Nanobody design against a holo-[acyl-carrier-protein] synthase

The site on this Planctomycetota holo-[acyl-carrier-protein] synthase posed a mixed chemical problem. Nonpolar target residues, including M19, F27, V31, L62, I73 and W75, lay among the positively charged R15, R26, R30, K63, R70 and K72 and the acidic E59. A binder had to cover oily surface while accommodating charges on both helices and a loop. All structures and binding outcomes described here came from computation, not measurement.

Target sequence: MEIIAHGIDLVDCPRIAKMLDDHGQRFLDRVFTPAEQAYARSHKKNMVEKLSGRFAAKEAILKLIGTGWRGKIAWTDIEVINNDLGQPQVTLCGEVKEHATRMGITAVSVSITHAADFAIASAVAITHK

Starting nanobody: QVQLVESGGGVVQTGDSLMLSCTVSGHTSGMPPVGWFRQTPRKQREFVAAIRDEFSPPIYGNSVKGRFTVSRDNAKNMVYLRMNSLKPEDTAVYFCAVSERFTFDYYKPSVYKYWGQGTQVTVSS

Predicted structure:
């Protein structure tokens, strides 16, 4: 088992709030899966914070995958849902999964934290030789 | 085949604003990532700004950050570069370019496959 890639991203929560204000459901549907949207809504007044964390995690994973693929960004090909212990779990599908598989990635781990008006996510990809 | 046409260049005074347009045609799957570059006779092509998609933040070259804004109108297949507080050092030929690659290196000319012919911007003292 080896670490083969890493990504990190910092997201300004007010920017996510502005995207939600300007574009509404279209923004949510383009970027977040139904499960991610339900999770964010269940946190009511912390909804923007939770969306920002997922956005940061998706960007971190896209950075980790890097360059060389061709096609549109499919944000919903990356799903980040907490397990019962509150730990974020990553599921890849679509073109993102296909590219990750070609890179030899077998699992992706993400950690999300918040401070002030920012969300930060760190993502690590591993292979099992 | 993707084609790019810049417009909106001209002669302006220091402190003026100007908006450049880039019309992108021939793409088959929606608006691709677009970058703006500029060239003077004595220097290499300089990165100005790039916009990957409608929800990612644009990126800017240090010399234009805070003064220039890039935006896109996917319905019109257009990308705009609004240039405020223009200075004589902004005088250059401005090019838009399109990438077919997903990358985080949109400041590099090498990630762009298709380039426009360029439009001249001249800022007088």

Residues were numbered sequentially along each chain, without an antibody numbering scheme. The starting nanobody engaged the target through its CDR2 and CDR3 loops. Each round was compared with the working design, the best so far, and changes were carried forward only where stated.

Round 1. S29D+G30D, in CDR1, strengthened the modelled interaction. Binder G30 had made no lasting contact, whereas D30 formed a salt bridge with target R30; position 29 lost a marginal contact with target K72. Added negative charge plausibly suited this basic surface, although the two changes were not separated. Both entered the working design.

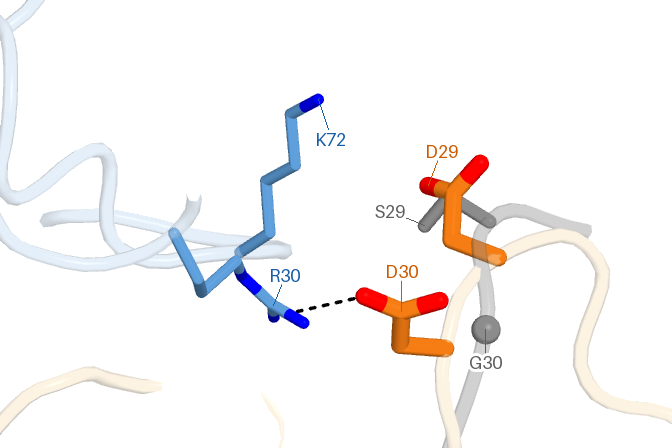
S29D+G30D near target R30 and K72, with old side chains in gray, new ones in orange and target residues in blue. Dashes in these pictures mark polar contacts in a single prediction; the text follows the consensus of the predictions, so the two can differ.

Round 2. With E100K+F102L, in CDR3, the nanobody was predicted to bind far more weakly. Binder E100 had paired with target R70, while F102 had rested against target L62, W69 and I73 and shared a backbone hydrogen bond with W69. The variant could not be placed reliably, so the loss could not be assigned to the charge reversal, the smaller side chain or their combination.

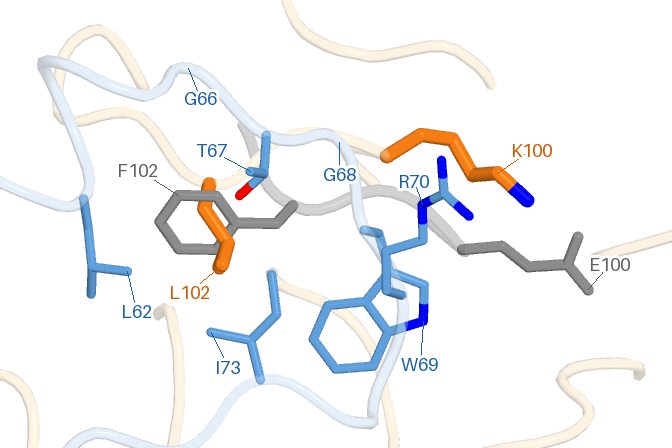
E100K+F102L beside target L62, W69, R70 and I73.

Round 3. F55H, in CDR2, was expected to hurt severely. Binder F55 had nestled among target M19, H23, F27, R30 and V31, with its backbone hydrogen-bonded to target R15. No dependable binding geometry emerged with histidine. Its ring, though aromatic, is smaller and more polar, and probably matched this largely nonpolar patch poorly.

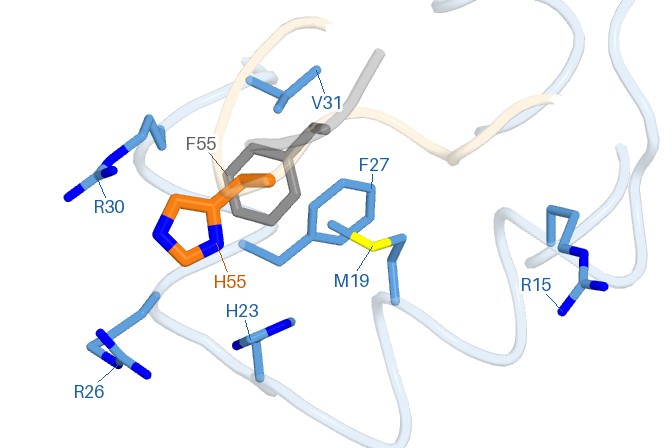
F55H among target R15, M19, H23, F27, R30 and V31.

Round 4. The modelled interface deteriorated sharply with F55E+S56Y, and the variant's position became uncertain. These CDR2 changes replaced the phenyl ring with a carboxylate and put a bulky ring in place of binder S56, whose backbone had bonded to target R15. Burying a charge in the nonpolar patch would likely be costly, but the tyrosine's share was unknown.

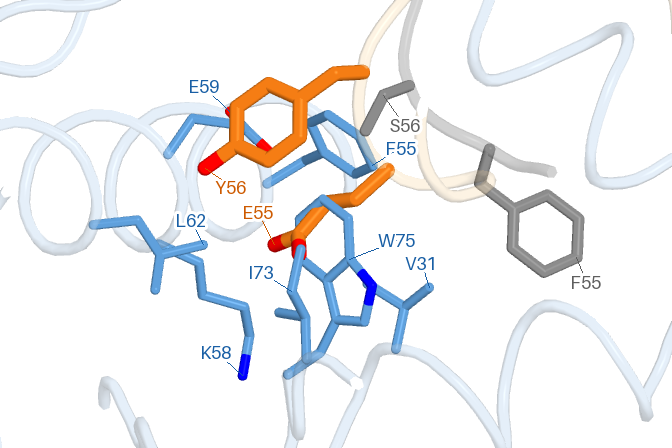
F55E+S56Y laid onto the earlier design's pose, near target V31, F55, E59 and W75.

Round 5. D105E, in CDR3, left predicted binding essentially unchanged. The aspartate had no steady partner, and the longer glutamate only grazed target T67. Extending the same charge to the edge of the interface apparently offered little.

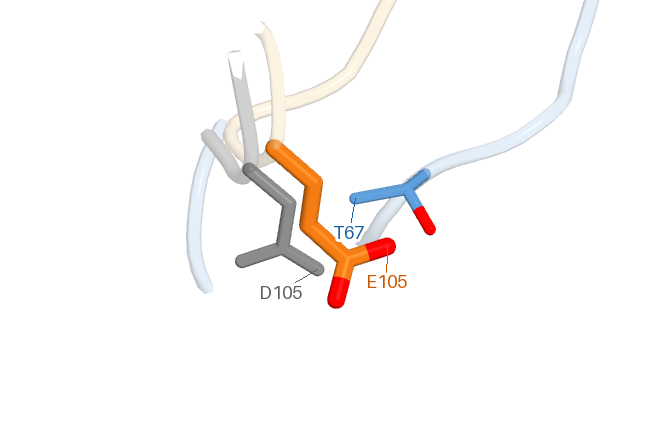
D105E beside target T67.

Round 6. K113D, in CDR3, gave what was expected to be a stronger binder. The lysine had made no persistent contact; the aspartate formed a salt bridge with target R70, and binder R101 also settled against that arginine. Exchanging a positive charge for a negative one near a basic loop was a reasonable explanation. The working design took on this change.

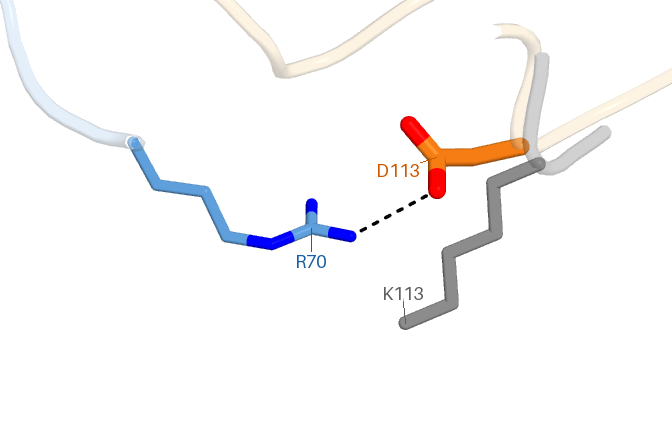
K113D and target R70.

Round 7. F55A made the modelled interaction much weaker, leaving no trustworthy arrangement of the two proteins. Alanine remains nonpolar, but its methyl group could hardly span the surface that the ring had covered across target M19, F27 and V31. This suggested that the position needed bulk as well as hydrophobicity.

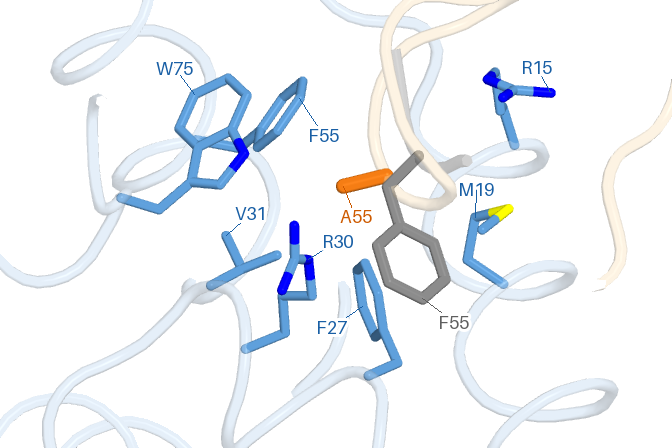
F55A facing target M19, F27, R30 and V31.

Round 8. D53E, in CDR2, was expected neither to help nor to hurt. The aspartate had only brushed target W75, whereas glutamate hydrogen-bonded to it and formed a salt bridge with target R30. The new contacts brought no evident gain, perhaps because R30 already had acidic partners or because the longer side chain was costlier to immobilize.

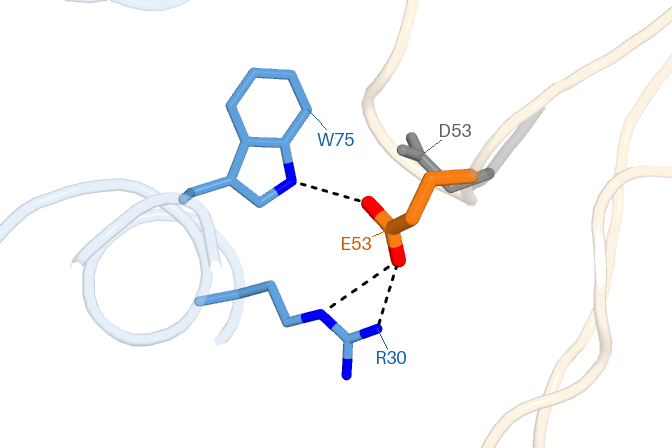
D53E with target R30 and W75.

Round 9. The S56D variant was predicted to bind more weakly. Binder position 56 gave up its backbone bond to target R15 and instead engaged target R30 through a salt bridge and W75 through a hydrogen bond and close contact. Binder D30, R52 and D53 gained contacts with target K72, W75 and R30, respectively, but binder F55 lost target V31 and binder E100 lost target R70. The rearrangement seemed to cost more than the new pairings returned.

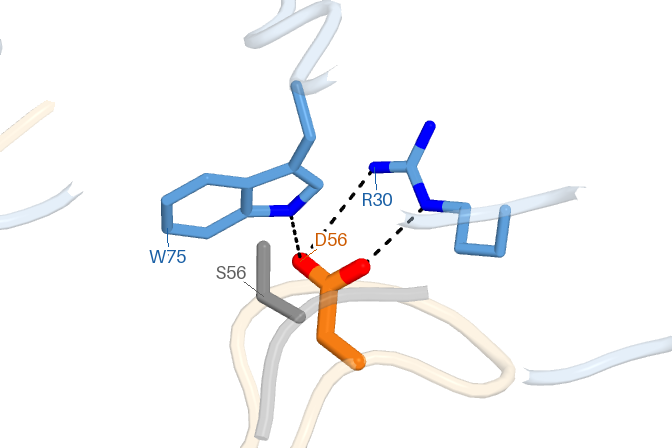
S56D near target R30 and W75, with the old binder laid onto the new pose.

Round 10. F55T+S56N was expected to be a far weaker binder, and its placement was unresolved. Two small polar residues now occupied the CDR2 segment that had covered the target's nonpolar patch and bonded to its R15. Loss of the ring was a likely cause, given round 7, although asparagine was not tested alone.

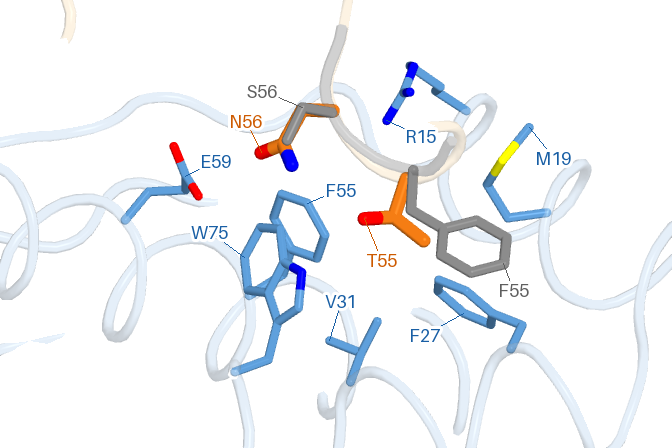
F55T+S56N laid onto the earlier design's pose, near target R15, M19, F27 and V31.

Round 11. R52K+T103Q greatly weakened the modelled interaction. In CDR2, binder R52 had formed a salt bridge with target E59; in CDR3, T103 had lain against target T67 in the starting design. Lysine keeps the charge but lacks arginine's broad hydrogen-bonding group, and glutamine is longer than threonine. Without a credible model of the complex, neither change could be singled out.

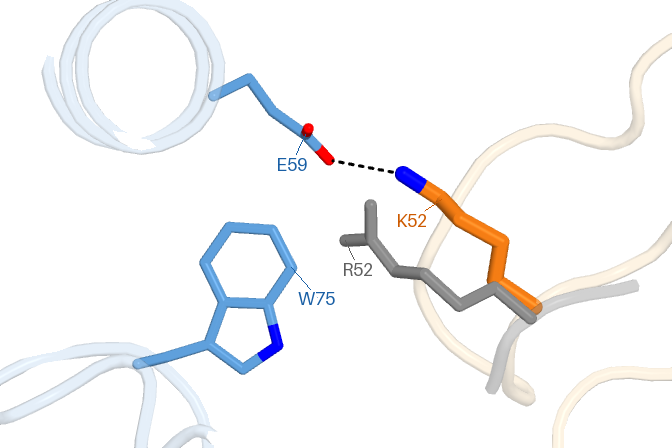
R52K with target E59 and W75.

Round 12. For F55D, predicted binding was much weaker, and no reliable complex was obtained. Although target R15 and R30 bordered this position, a short carboxylate evidently could not replace a ring lying over target M19, F27 and V31. Negative charge appeared to help only in particular places.

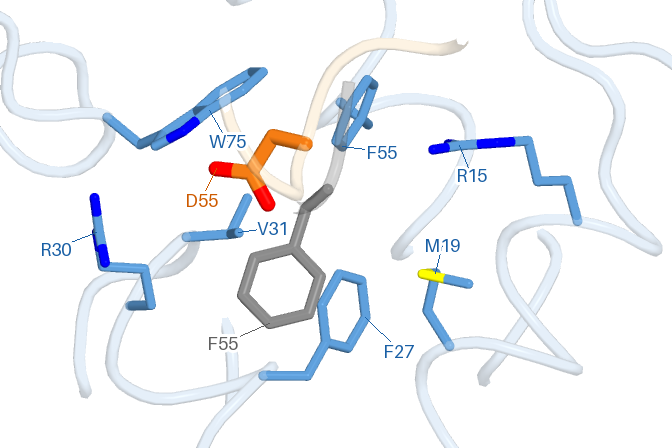
F55D laid onto the earlier design's pose, near target R15, M19, F27 and R30.

Round 13. The modelled interface improved with P32A, in CDR1. Neither proline nor alanine held a contact with the target. However, binder M31 gained contact with target W75, and binder D53 bonded to target R30 and W75, while the links from binder S56 to target R15 and from binder D113 to target R70 disappeared. Removing proline's backbone constraint may have let the loops settle more favorably. The change was carried forward.

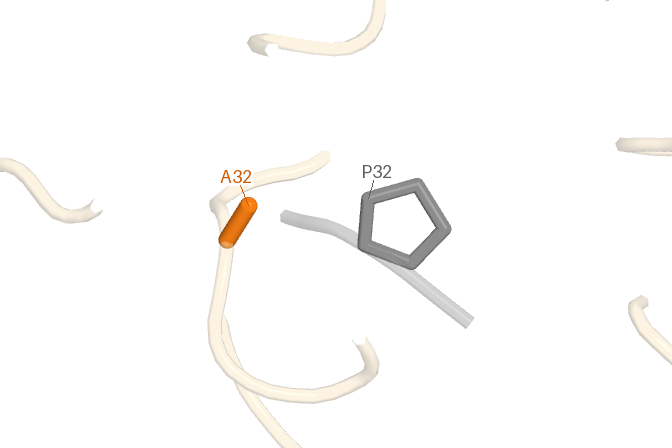
P32A, with the old binder laid onto the new pose and no target residue close enough to be drawn.

Round 14. M31I, in CDR1, was expected to hurt. Methionine had touched both I73 and W75 of the target, while isoleucine kept only I73. Both are nonpolar, so the shorter reach and branched shape of isoleucine were the probable reasons.

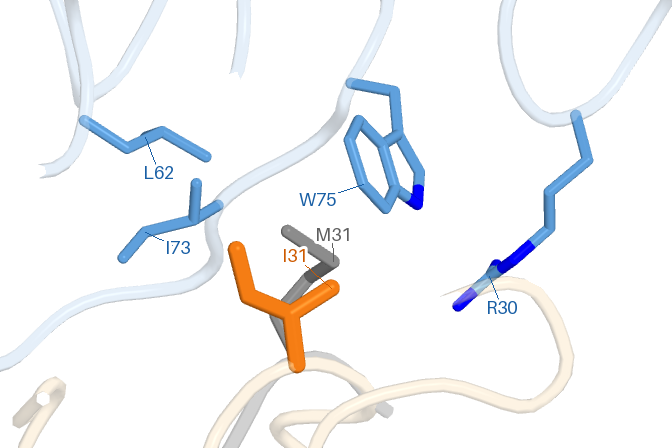
M31I near target I73 and W75.

Round 15. F102P, in CDR3, was predicted to bind far more weakly. Proline touched target W69 and I73 but lost the phenylalanine's contact with target L62 and its backbone hydrogen bonds to target G68 and W69. Binder E100 and R101 also drew away from the target loop. Proline has no backbone NH and restricts the chain, which probably prevented this main-chain pairing.

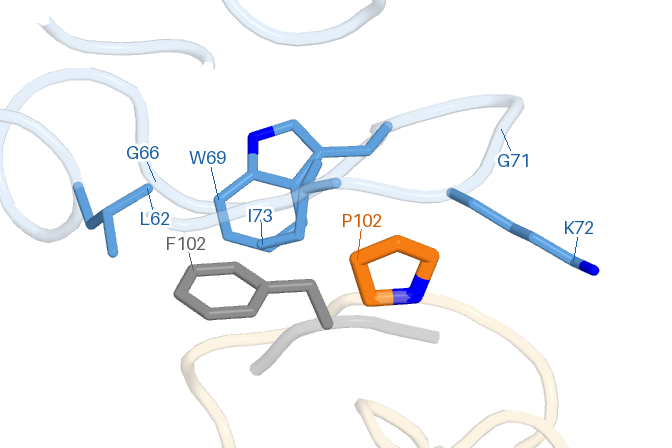
P102 replacing F102 (F102P) near target L62, W69 and I73.

Round 16. After E100K+D105E, the modelled interaction stayed about as strong as before. Binder K100 placed a like charge near target R70, where there had been a salt bridge, and E105 made fuller contact with target T67. The bridge was apparently dispensable in this design, though compensation by E105 could not be excluded.

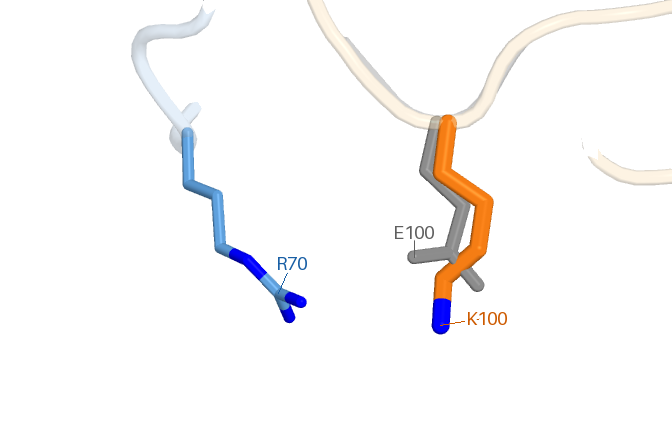
E100K beside target R70.

Round 17. V34A+Y106L, in CDR1 and CDR3, yielded what was expected to be a weaker binder. Neither position contacted the target steadily before or after. Binder T103 gained close contact with target T67, while binder F104 lost its backbone hydrogen bond to it. The smaller side chains may have supported the loops less well, but the contacts did not establish a cause.

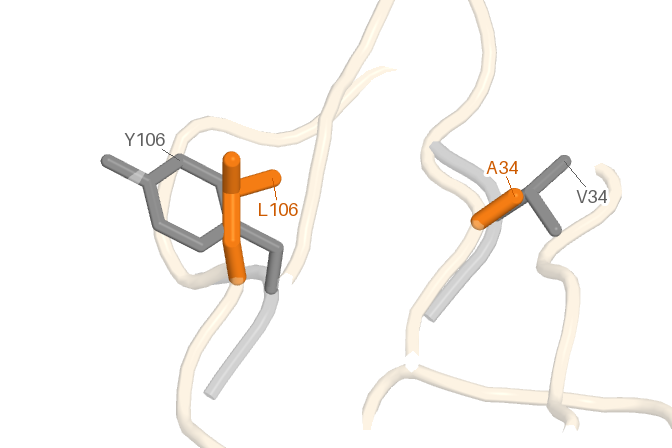
V34A+Y106L, with no target residue close enough to be drawn.

Round 18. F102L made little difference to predicted binding. Leucine preserved the contacts with target L62 and I73 and the backbone bond to G68, although the bond to W69 was lost, as were the links from binder E100 to target R70 and binder F104 to target T67. An aromatic ring therefore seemed optional here. Rounds 16 and 18 left the large loss in round 2 unexplained; it may have depended on the pairing of changes or on the earlier working design.

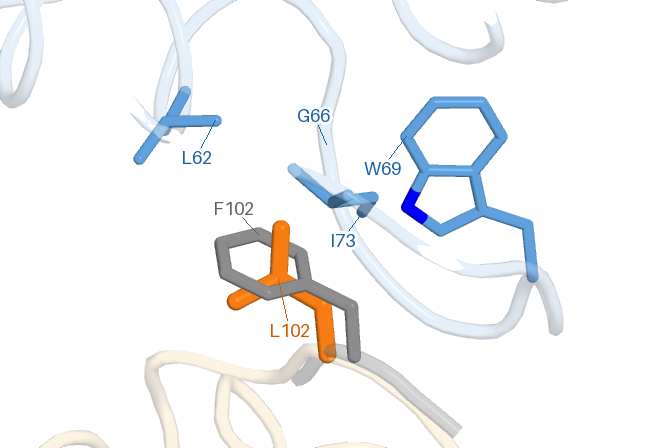
F102L near target L62, W69 and I73.

The best design overall came from round 13 and carried S29D+G30D+P32A+K113D. It was predicted to bind far more tightly than the starting nanobody, with moderate confidence in the modelled interface.

Final nanobody: QVQLVESGGGVVQTGDSLMLSCTVSGHTDDMAPVGWFRQTPRKQREFVAAIRDEFSPPIYGNSVKGRFTVSRDNAKNMVYLRMNSLKPEDTAVYFCAVSERFTFDYYKPSVYDYWGQGTQVTVSS

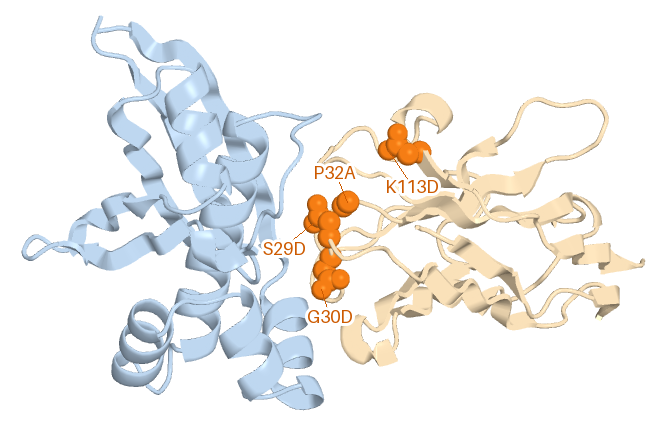
The final complex, with the target in pale blue, the binder in pale orange and side chains that differ from the start as orange spheres.

For this target, the predictions favored a large nonpolar ring at binder position 55, covering target M19, F27 and V31; every smaller, polar or charged replacement tried was strongly disfavored. At binder position 102 they favored phenylalanine or leucine against target L62 and I73, with a backbone able to pair with the target loop, which argued against proline. Methionine at binder position 31 was preferred for reaching target W75, and alanine over proline at 32. Binder F104 against target L62 and K63, and binder R52 paired with target E59, persisted throughout the improvement but were never tested individually.

Around these contacts, the predictions favored selectively placed acids: binder D30 and D53 faced target R30, binder E54 faced target R26, and aspartate was preferred to lysine at binder position 113, although its salt bridge did not persist. They disfavored acids at binder positions 55 and 56, and the joint trimming of binder V34 and Y106. Extra salt bridges did not by themselves bring tighter predicted binding, and were best sought without disturbing the nonpolar contacts.